Mutational analysis of a minibinder against an inhibitor I9 domain-containing protein

The target is an inhibitor I9 domain-containing protein from Rhizoctonia solani.

Target sequence: MKCYVVVFKESATKEEIEDYINRVQESGGKIKYDYSDLMKAMAVYVPHVSVQSFTNDPIVDSMEPDGVATTQD

Starting minibinder sequence: MKEKFKELLESLKKMVKERMEKYESKILERMLKTIENLEKEVEADVDEKEIIKKMDELIDAMFDIFQFFPKYGNNGELYKVRNEFKELVQ

The predicted pose of the binder on its target:
Amino acid sequence: MKCYVVVFKESATKEEIEDYINRVQESGGKIKYDYSDLMKAMAVYVPHVSVQSFTNDPIVDSMEPDGVATTQD
Amino acid sequence: MKEKFKELLESLKKMVKERMEKYESKILERMLKTIENLEKEVEADVDEKEIIKKMDELIDAMFDIFQFFPKYGNNGELYKVRNEFKELVQ
């Protein structure tokens, strides 16, 4: 599993973020760092087959793998 | 203690802004906003225990997240802030 940094939309509620966490765990993923209370963000491990689903979730603003994009993109 | 919190937050904000010059990332933007909000809470004399909790968590988050956004020579600065914070709140 690869690590991703998830940034949730500012409109995301605590309940929606908790549901997201549950879905990551149900998929066989793990929460590496939970900074949702501090800044609505977290680091997660997700199975390769599930990455697109979690990235496209309506409450997600961005989901970036470690080794993030530079300005030369 | 308020002035010391402000000094530490200014140092943390500088570290984030320096990385934003090299990297485009939503997590760096969110981190900057978090620091700015905490500066407002410190200025407004919000509950000191809550500010200490948030600063501790913020510094931990920065150690974890900066691994993804390396900058030459930066680790010493974050360790210095961590140590100064621990001395301040012990």
């Amino acid at each position: 599993m690869k690590c991703y940094v998830v940034v949730f939309k500012e409109s995301a509620t605590k309940e929606e973020i908790e549901d997201y966490i549950n879905r990551v765990q149900e998929s066989g993923g793990k929460i590496k760092y939970d900074y949702s209370d501090l800044m609505k963000a977290m680091a997660v491990y997700v199975p390769h087959v599930s990455v697109q689903s979690f990235t496209n979730d309506p409450i997600v603003d961005s989901m970036e793998p470690d080794g993030v994009a530079t300005t030369q993109d | 203690m308020k002035e010391k919190f402000k000094e530490l937050l200014e140092s943390l904000k500088k570290m984030v802004k320096e990385r934003m010059e090299k990297y485009e990332s939503k997590i760096l933007e969110r981190m900057l906003k978090t620091i700015e909000n905490l500066e407002k809470e410190v200025e407004a004399d919000v509950d000191e225990k809550e500010i200490i909790k948030k600063m501790d968590e913020l510094i931990d988050a920065m150690f974890d997240i900066f691994q993804f956004f390396p900058k030459y020579g930066n680790n010493g600065e974050l360790y210095k802030v961590r140590n100064e914070f621990k001395e301040l709140v012990q």

All structures and binding outcomes here are computed predictions rather than experimental measurements.

The first variant combines K26E, K33M and Q67P, and its predicted affinity is lower than that of the starting design. Binder Glu26 still rests against target Val7 and Ser62 but brings a negative charge near target Asp61, while Met33 gives up the salt bridge to target Glu10. Either change could contribute, as could a proline in the third helix.

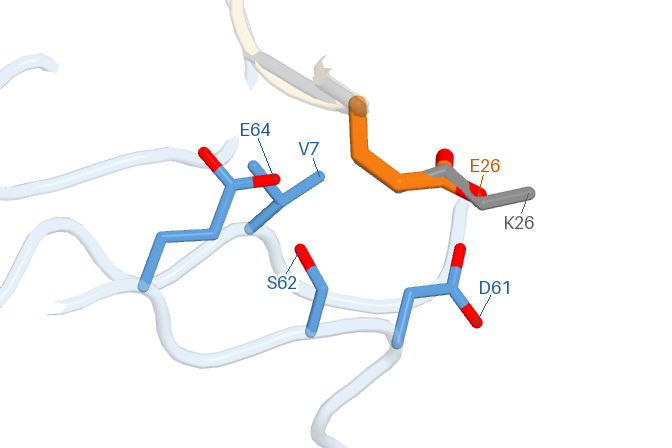
K26E is shown with target Val7, Asp61, Ser62 and Glu64, with the old side chain gray, the new one orange and target residues blue. Here and below, any dashes link polar atoms that lie close in one sampled model; the text counts only contacts that most of the models share.

With I35T, F68L and F69L, the modelled interaction gets stronger. Binder Leu68 keeps the phenylalanine's contacts with target Val5 and Asp66, adds Cys3, Lys32 and Tyr33, and forms a backbone hydrogen bond with Gly67. Leu69 newly reaches target Val5, Glu64 and Asp66, and binder Lys71 and Tyr72 engage target Glu64. Thr35 makes no lasting contact. The smaller leucines may let this segment settle closer, and the variant becomes the parent sequence.

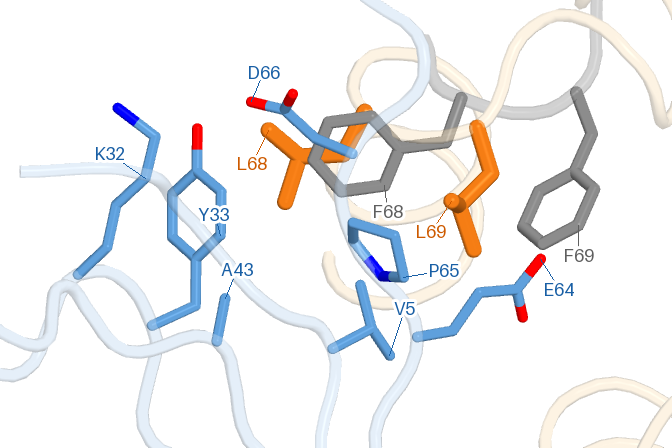
F68L and F69L are shown with target Val5, Lys32, Tyr33, Glu64 and Asp66.

K26H with K54L leaves predicted affinity about the same. Binder His26 meets target Val7, Asp61 and Ser62 as the lysine does, and either residue at binder position 54 only grazes target Leu38. Neither mutation is kept.

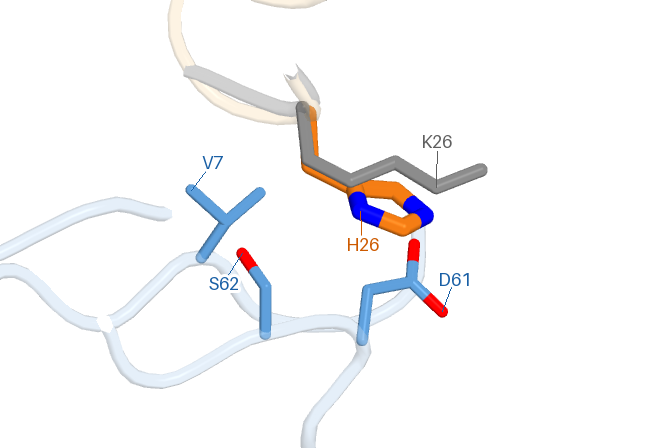
K26H is shown with target Val7, Asp61 and Ser62.

Computed binding goes down with R30Q and L69F. Binder Arg30 hydrogen-bonds to the backbone of target Phe8, Met39 and Lys40, whereas the shorter glutamine holds only the bond to Met39. Phe69 retains the leucine's partners, but binder Leu68 loses target Val5, so either mutation may contribute.

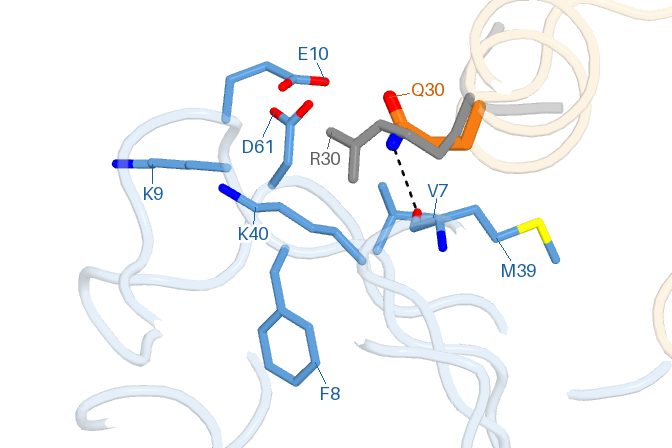
R30Q is shown with target Val7, Phe8, Met39 and Lys40.

A variant carrying A61V and K71R is predicted to bind worse. Binder Arg71 preserves the salt bridge to target Glu64, and Val61 adds target Met39 to the alanine's contact with Tyr35. However, binder Glu57 loses target Leu38 and binder Leu68 loses target Val5, suggesting that extra bulk at position 61 may shift the helix.

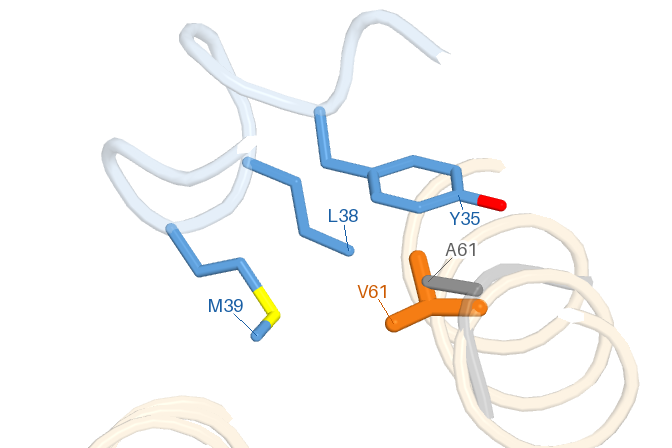
A61V is shown with target Tyr35, Leu38 and Met39.

Predicted affinity decreases with E57V and L68A. Binder Val57 touches target Tyr35 as well as Leu38, but Ala68 only brushes the site that leucine fills and lacks its backbone hydrogen bond to target Gly67. The lost nonpolar packing is the likelier cause.

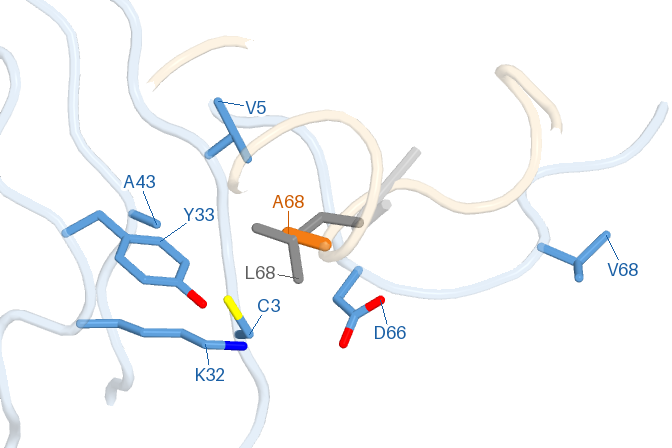
L68A is shown with target Cys3, Val5, Lys32, Tyr33 and Asp66.

Pairing E57T with D64N increases predicted affinity. Binder Thr57 lies against both target Tyr35 and Leu38, where glutamate reaches only Leu38. Asn64 keeps the aspartate's contact with target Tyr33 and its hydrogen bond to Tyr35. Binder Lys54, Asp60 and Ile65 also gain contacts, with target Leu38, Tyr35 and Val5 respectively. Removing negative charge beside this largely nonpolar surface may help, although the two effects cannot be separated. This variant is the new parent sequence.

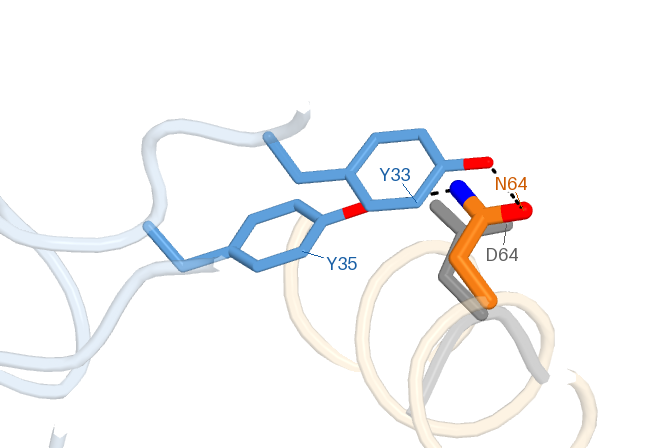
D64N is shown with target Tyr33 and Tyr35.

R19N, S25D and F63Y together make little difference to computed binding. Binder positions 19 and 63 stay clear of the target. Asp25 places a like charge near target Glu64, and binder Tyr72 loses its hold on that residue, with no evident net cost. The parent sequence is retained.

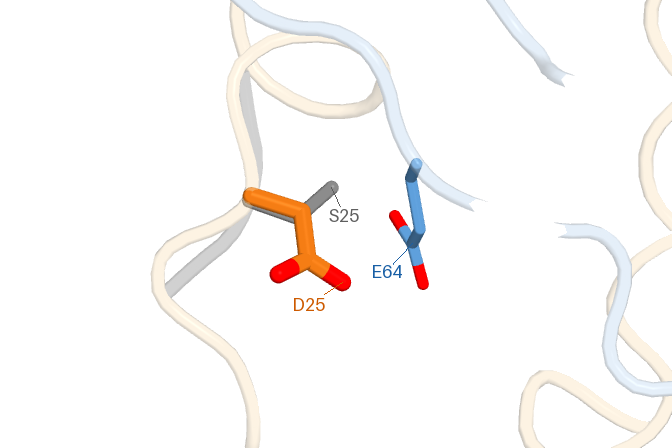
S25D is shown with target Glu64.

The modelled interaction gets much weaker with K54W, A61I and L69D. Binder Asp69 abandons the leucine's contacts with target Val5 and Glu64, and its charge probably suits this acidic neighborhood poorly. Trp54 and Ile61 additionally reach target Asp37 and Met39 respectively, but binder Thr57, Asp60 and Ile65 all lose interactions with target Tyr35, possibly through crowding.

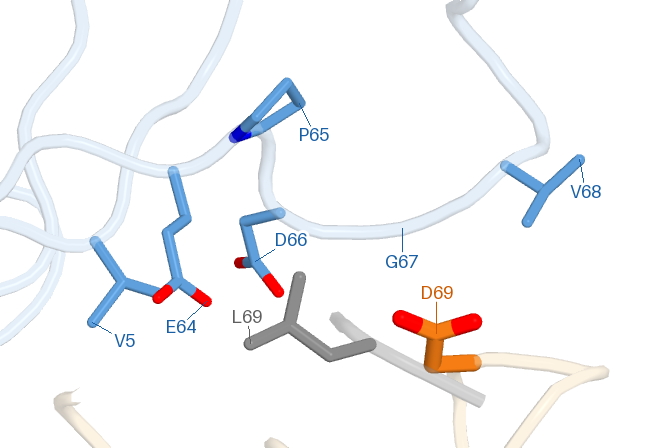
L69D is shown with target Val5, Glu64, Asp66, Gly67 and Val68.

Predicted affinity is essentially unchanged by Y23H and E24D, which are not carried forward. Both lie in a binder loop and have no persistent contact with the target before or after mutation.

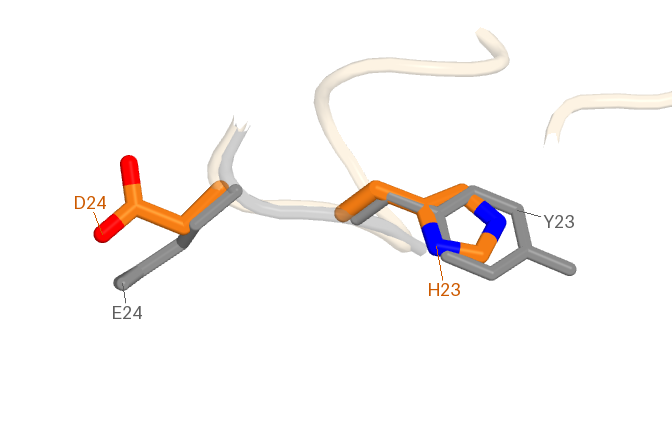
Y23H and E24D are shown, with no target residue near enough to draw.

I27F with A61M is predicted to bind far worse. Binder Phe27 keeps the isoleucine's contacts with target Val5 and Val7, and both new side chains reach target Met39, with Met61 also meeting Leu38. Meanwhile, binder Arg30 loses its hydrogen bond to target Lys40, and binder Lys54 and Leu68 separate from target Leu38 and Val5. Two larger residues converging on one spot may overfill the interface.

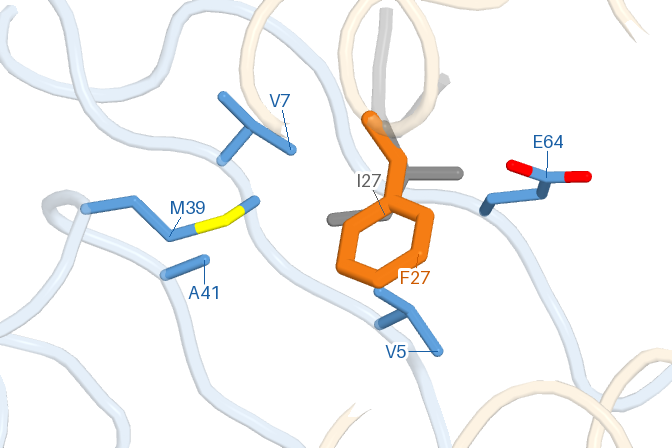
I27F is shown with target Val5, Val7 and Met39.

Computed binding holds steady with Y23F, V46A and Y72L. Binder positions 23 and 46 do not engage the target. Leu72 drops the tyrosine's packing and hydrogen bond with target Glu64, so these appear dispensable. The parent sequence stays in place.

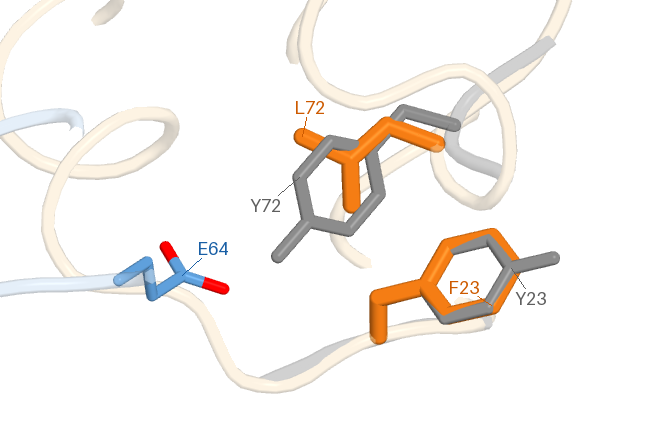
Y72L and Y23F are shown with target Glu64.

Combining K26V, L69A and K71L lowers predicted affinity. Binder Val26 no longer reaches target Asp61, Ala69 falls short of target Val5 and Glu64, and Leu71 cannot form the salt bridge to target Glu64. Binder Ile65 and Leu68 also lose target Val5, which suggests that Leu69 helps seat its neighbors, though its role is not isolated.

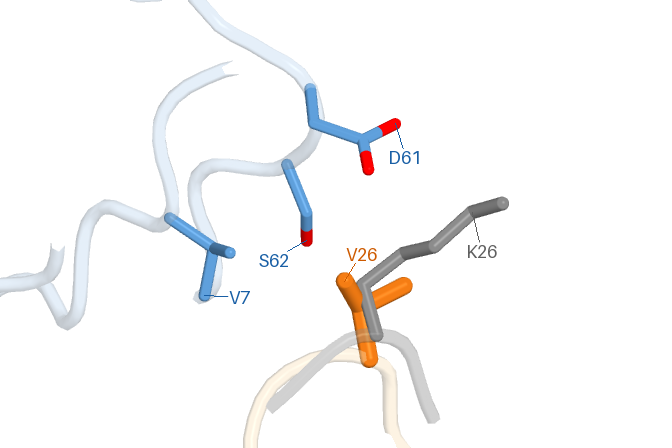
K26V is shown with target Val7, Asp61 and Ser62.

The variant with E39M, D56A and Y72L is predicted to bind about as well as the parent sequence and is not kept. Binder positions 39 and 56 lie outside the interface, and removing the contacts between binder Tyr72 and target Glu64 again has no apparent cost.

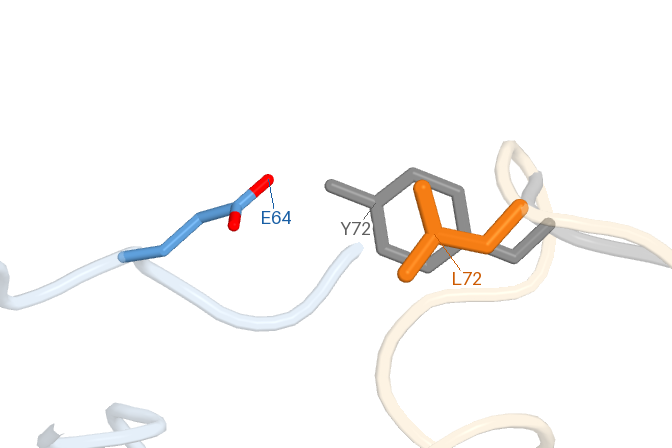
Y72L is shown with target Glu64.

Computed binding goes down sharply with I27V, R30K and L68A. Binder Val27 still touches target Val5 and Val7. Lys30 trades the arginine's hydrogen bonds to the target backbone for a salt bridge with target Glu10, and Ala68 again leaves the leucine's site mostly empty. Loosening both helices at once could account for the size of the drop.

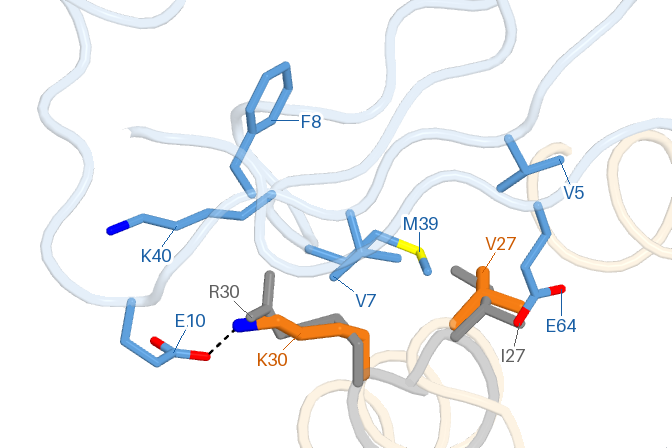
R30K and I27V are shown with target Val5, Val7, Phe8, Glu10, Met39 and Lys40.

For K26H with A61M, predicted affinity is lower. Binder His26 keeps the lysine's partners, while Met61 extends to target Met39 and binder Arg30 loses contact with target Val7. Because K26H was part of an earlier neutral variant, the larger residue at position 61 is the more probable cause.

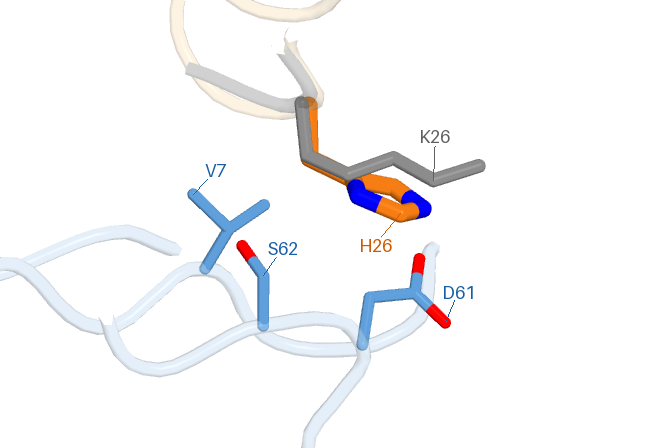
K26H is shown with target Val7, Asp61 and Ser62.

R30K and K33H weaken the modelled interaction. Binder position 33 only skims target Glu10, whether lysine or histidine. Lys30 stays against target Val7 and Met39 and pairs with Glu10, but makes none of the arginine's hydrogen bonds. The salt bridge seems a poor substitute for a guanidinium group, which can reach several backbone carbonyls at once.

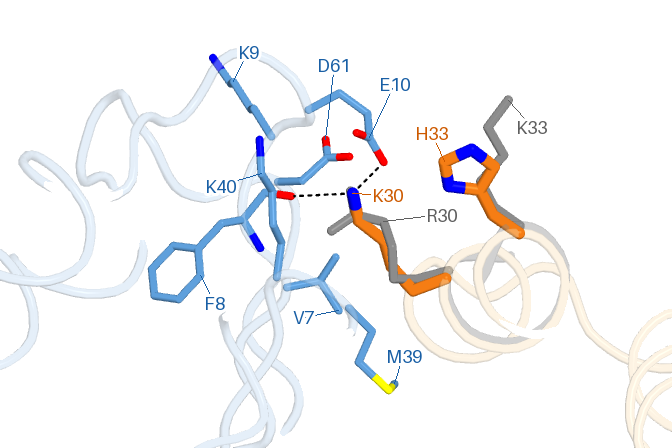
R30K and K33H are shown with target Val7, Phe8, Glu10, Met39 and Lys40.

With E24D and K71H, predicted affinity hardly moves, and the parent sequence is retained. Binder Asp24 remains away from the target, and His71 loses the salt bridge to target Glu64. Binder Leu68, Pro70 and Tyr72 also shed contacts, so the contacts alone do not explain the neutral result.

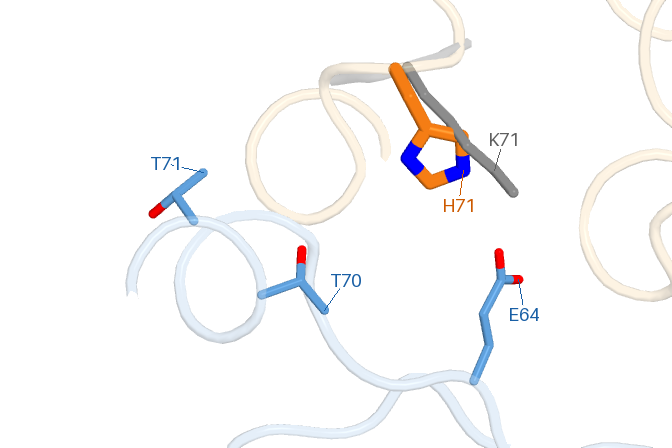
K71H is shown with target Glu64, Thr70 and Thr71.

The best design overall carries I35T, E57T, D64N, F68L and F69L. It is predicted to bind far better than the starting design, and its interface is modelled with confidence.

Final sequence: MKEKFKELLESLKKMVKERMEKYESKILERMLKTTENLEKEVEADVDEKEIIKKMDTLIDAMFNIFQLLPKYGNNGELYKVRNEFKELVQ

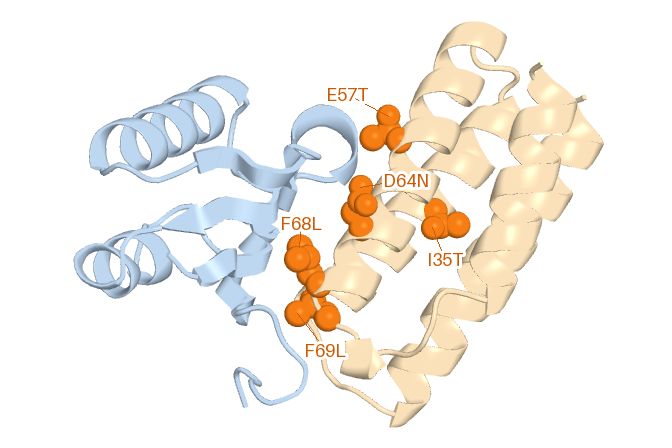
The final complex is shown with the target pale blue, the binder pale orange and side chains that differ from the start as orange spheres.

The predictions favor a binder that covers target Val5, Val7, Tyr35, Leu38 and Met39 with side chains of moderate size. On the binder's second helix, they favor arginine at position 30 to hydrogen-bond with the target backbone, isoleucine at 27 against target Val5 and Val7, and lysine or histidine at 26 beside target Asp61. Along the third helix and the following loop, they favor alanine at 61, uncharged threonine and asparagine at 57 and 64 near target Tyr35, and leucines at 68 and 69 around target Val5. The contacts of binder Lys71 and Tyr72 with target Glu64 appear optional.

Judging from variants that each combine mutations, the binder changes to avoid are enlarging position 61 (especially along with 27), replacing Arg30 with lysine or glutamine, trimming Leu68 or Leu69 to alanine, and placing an acidic residue at 26 or 69.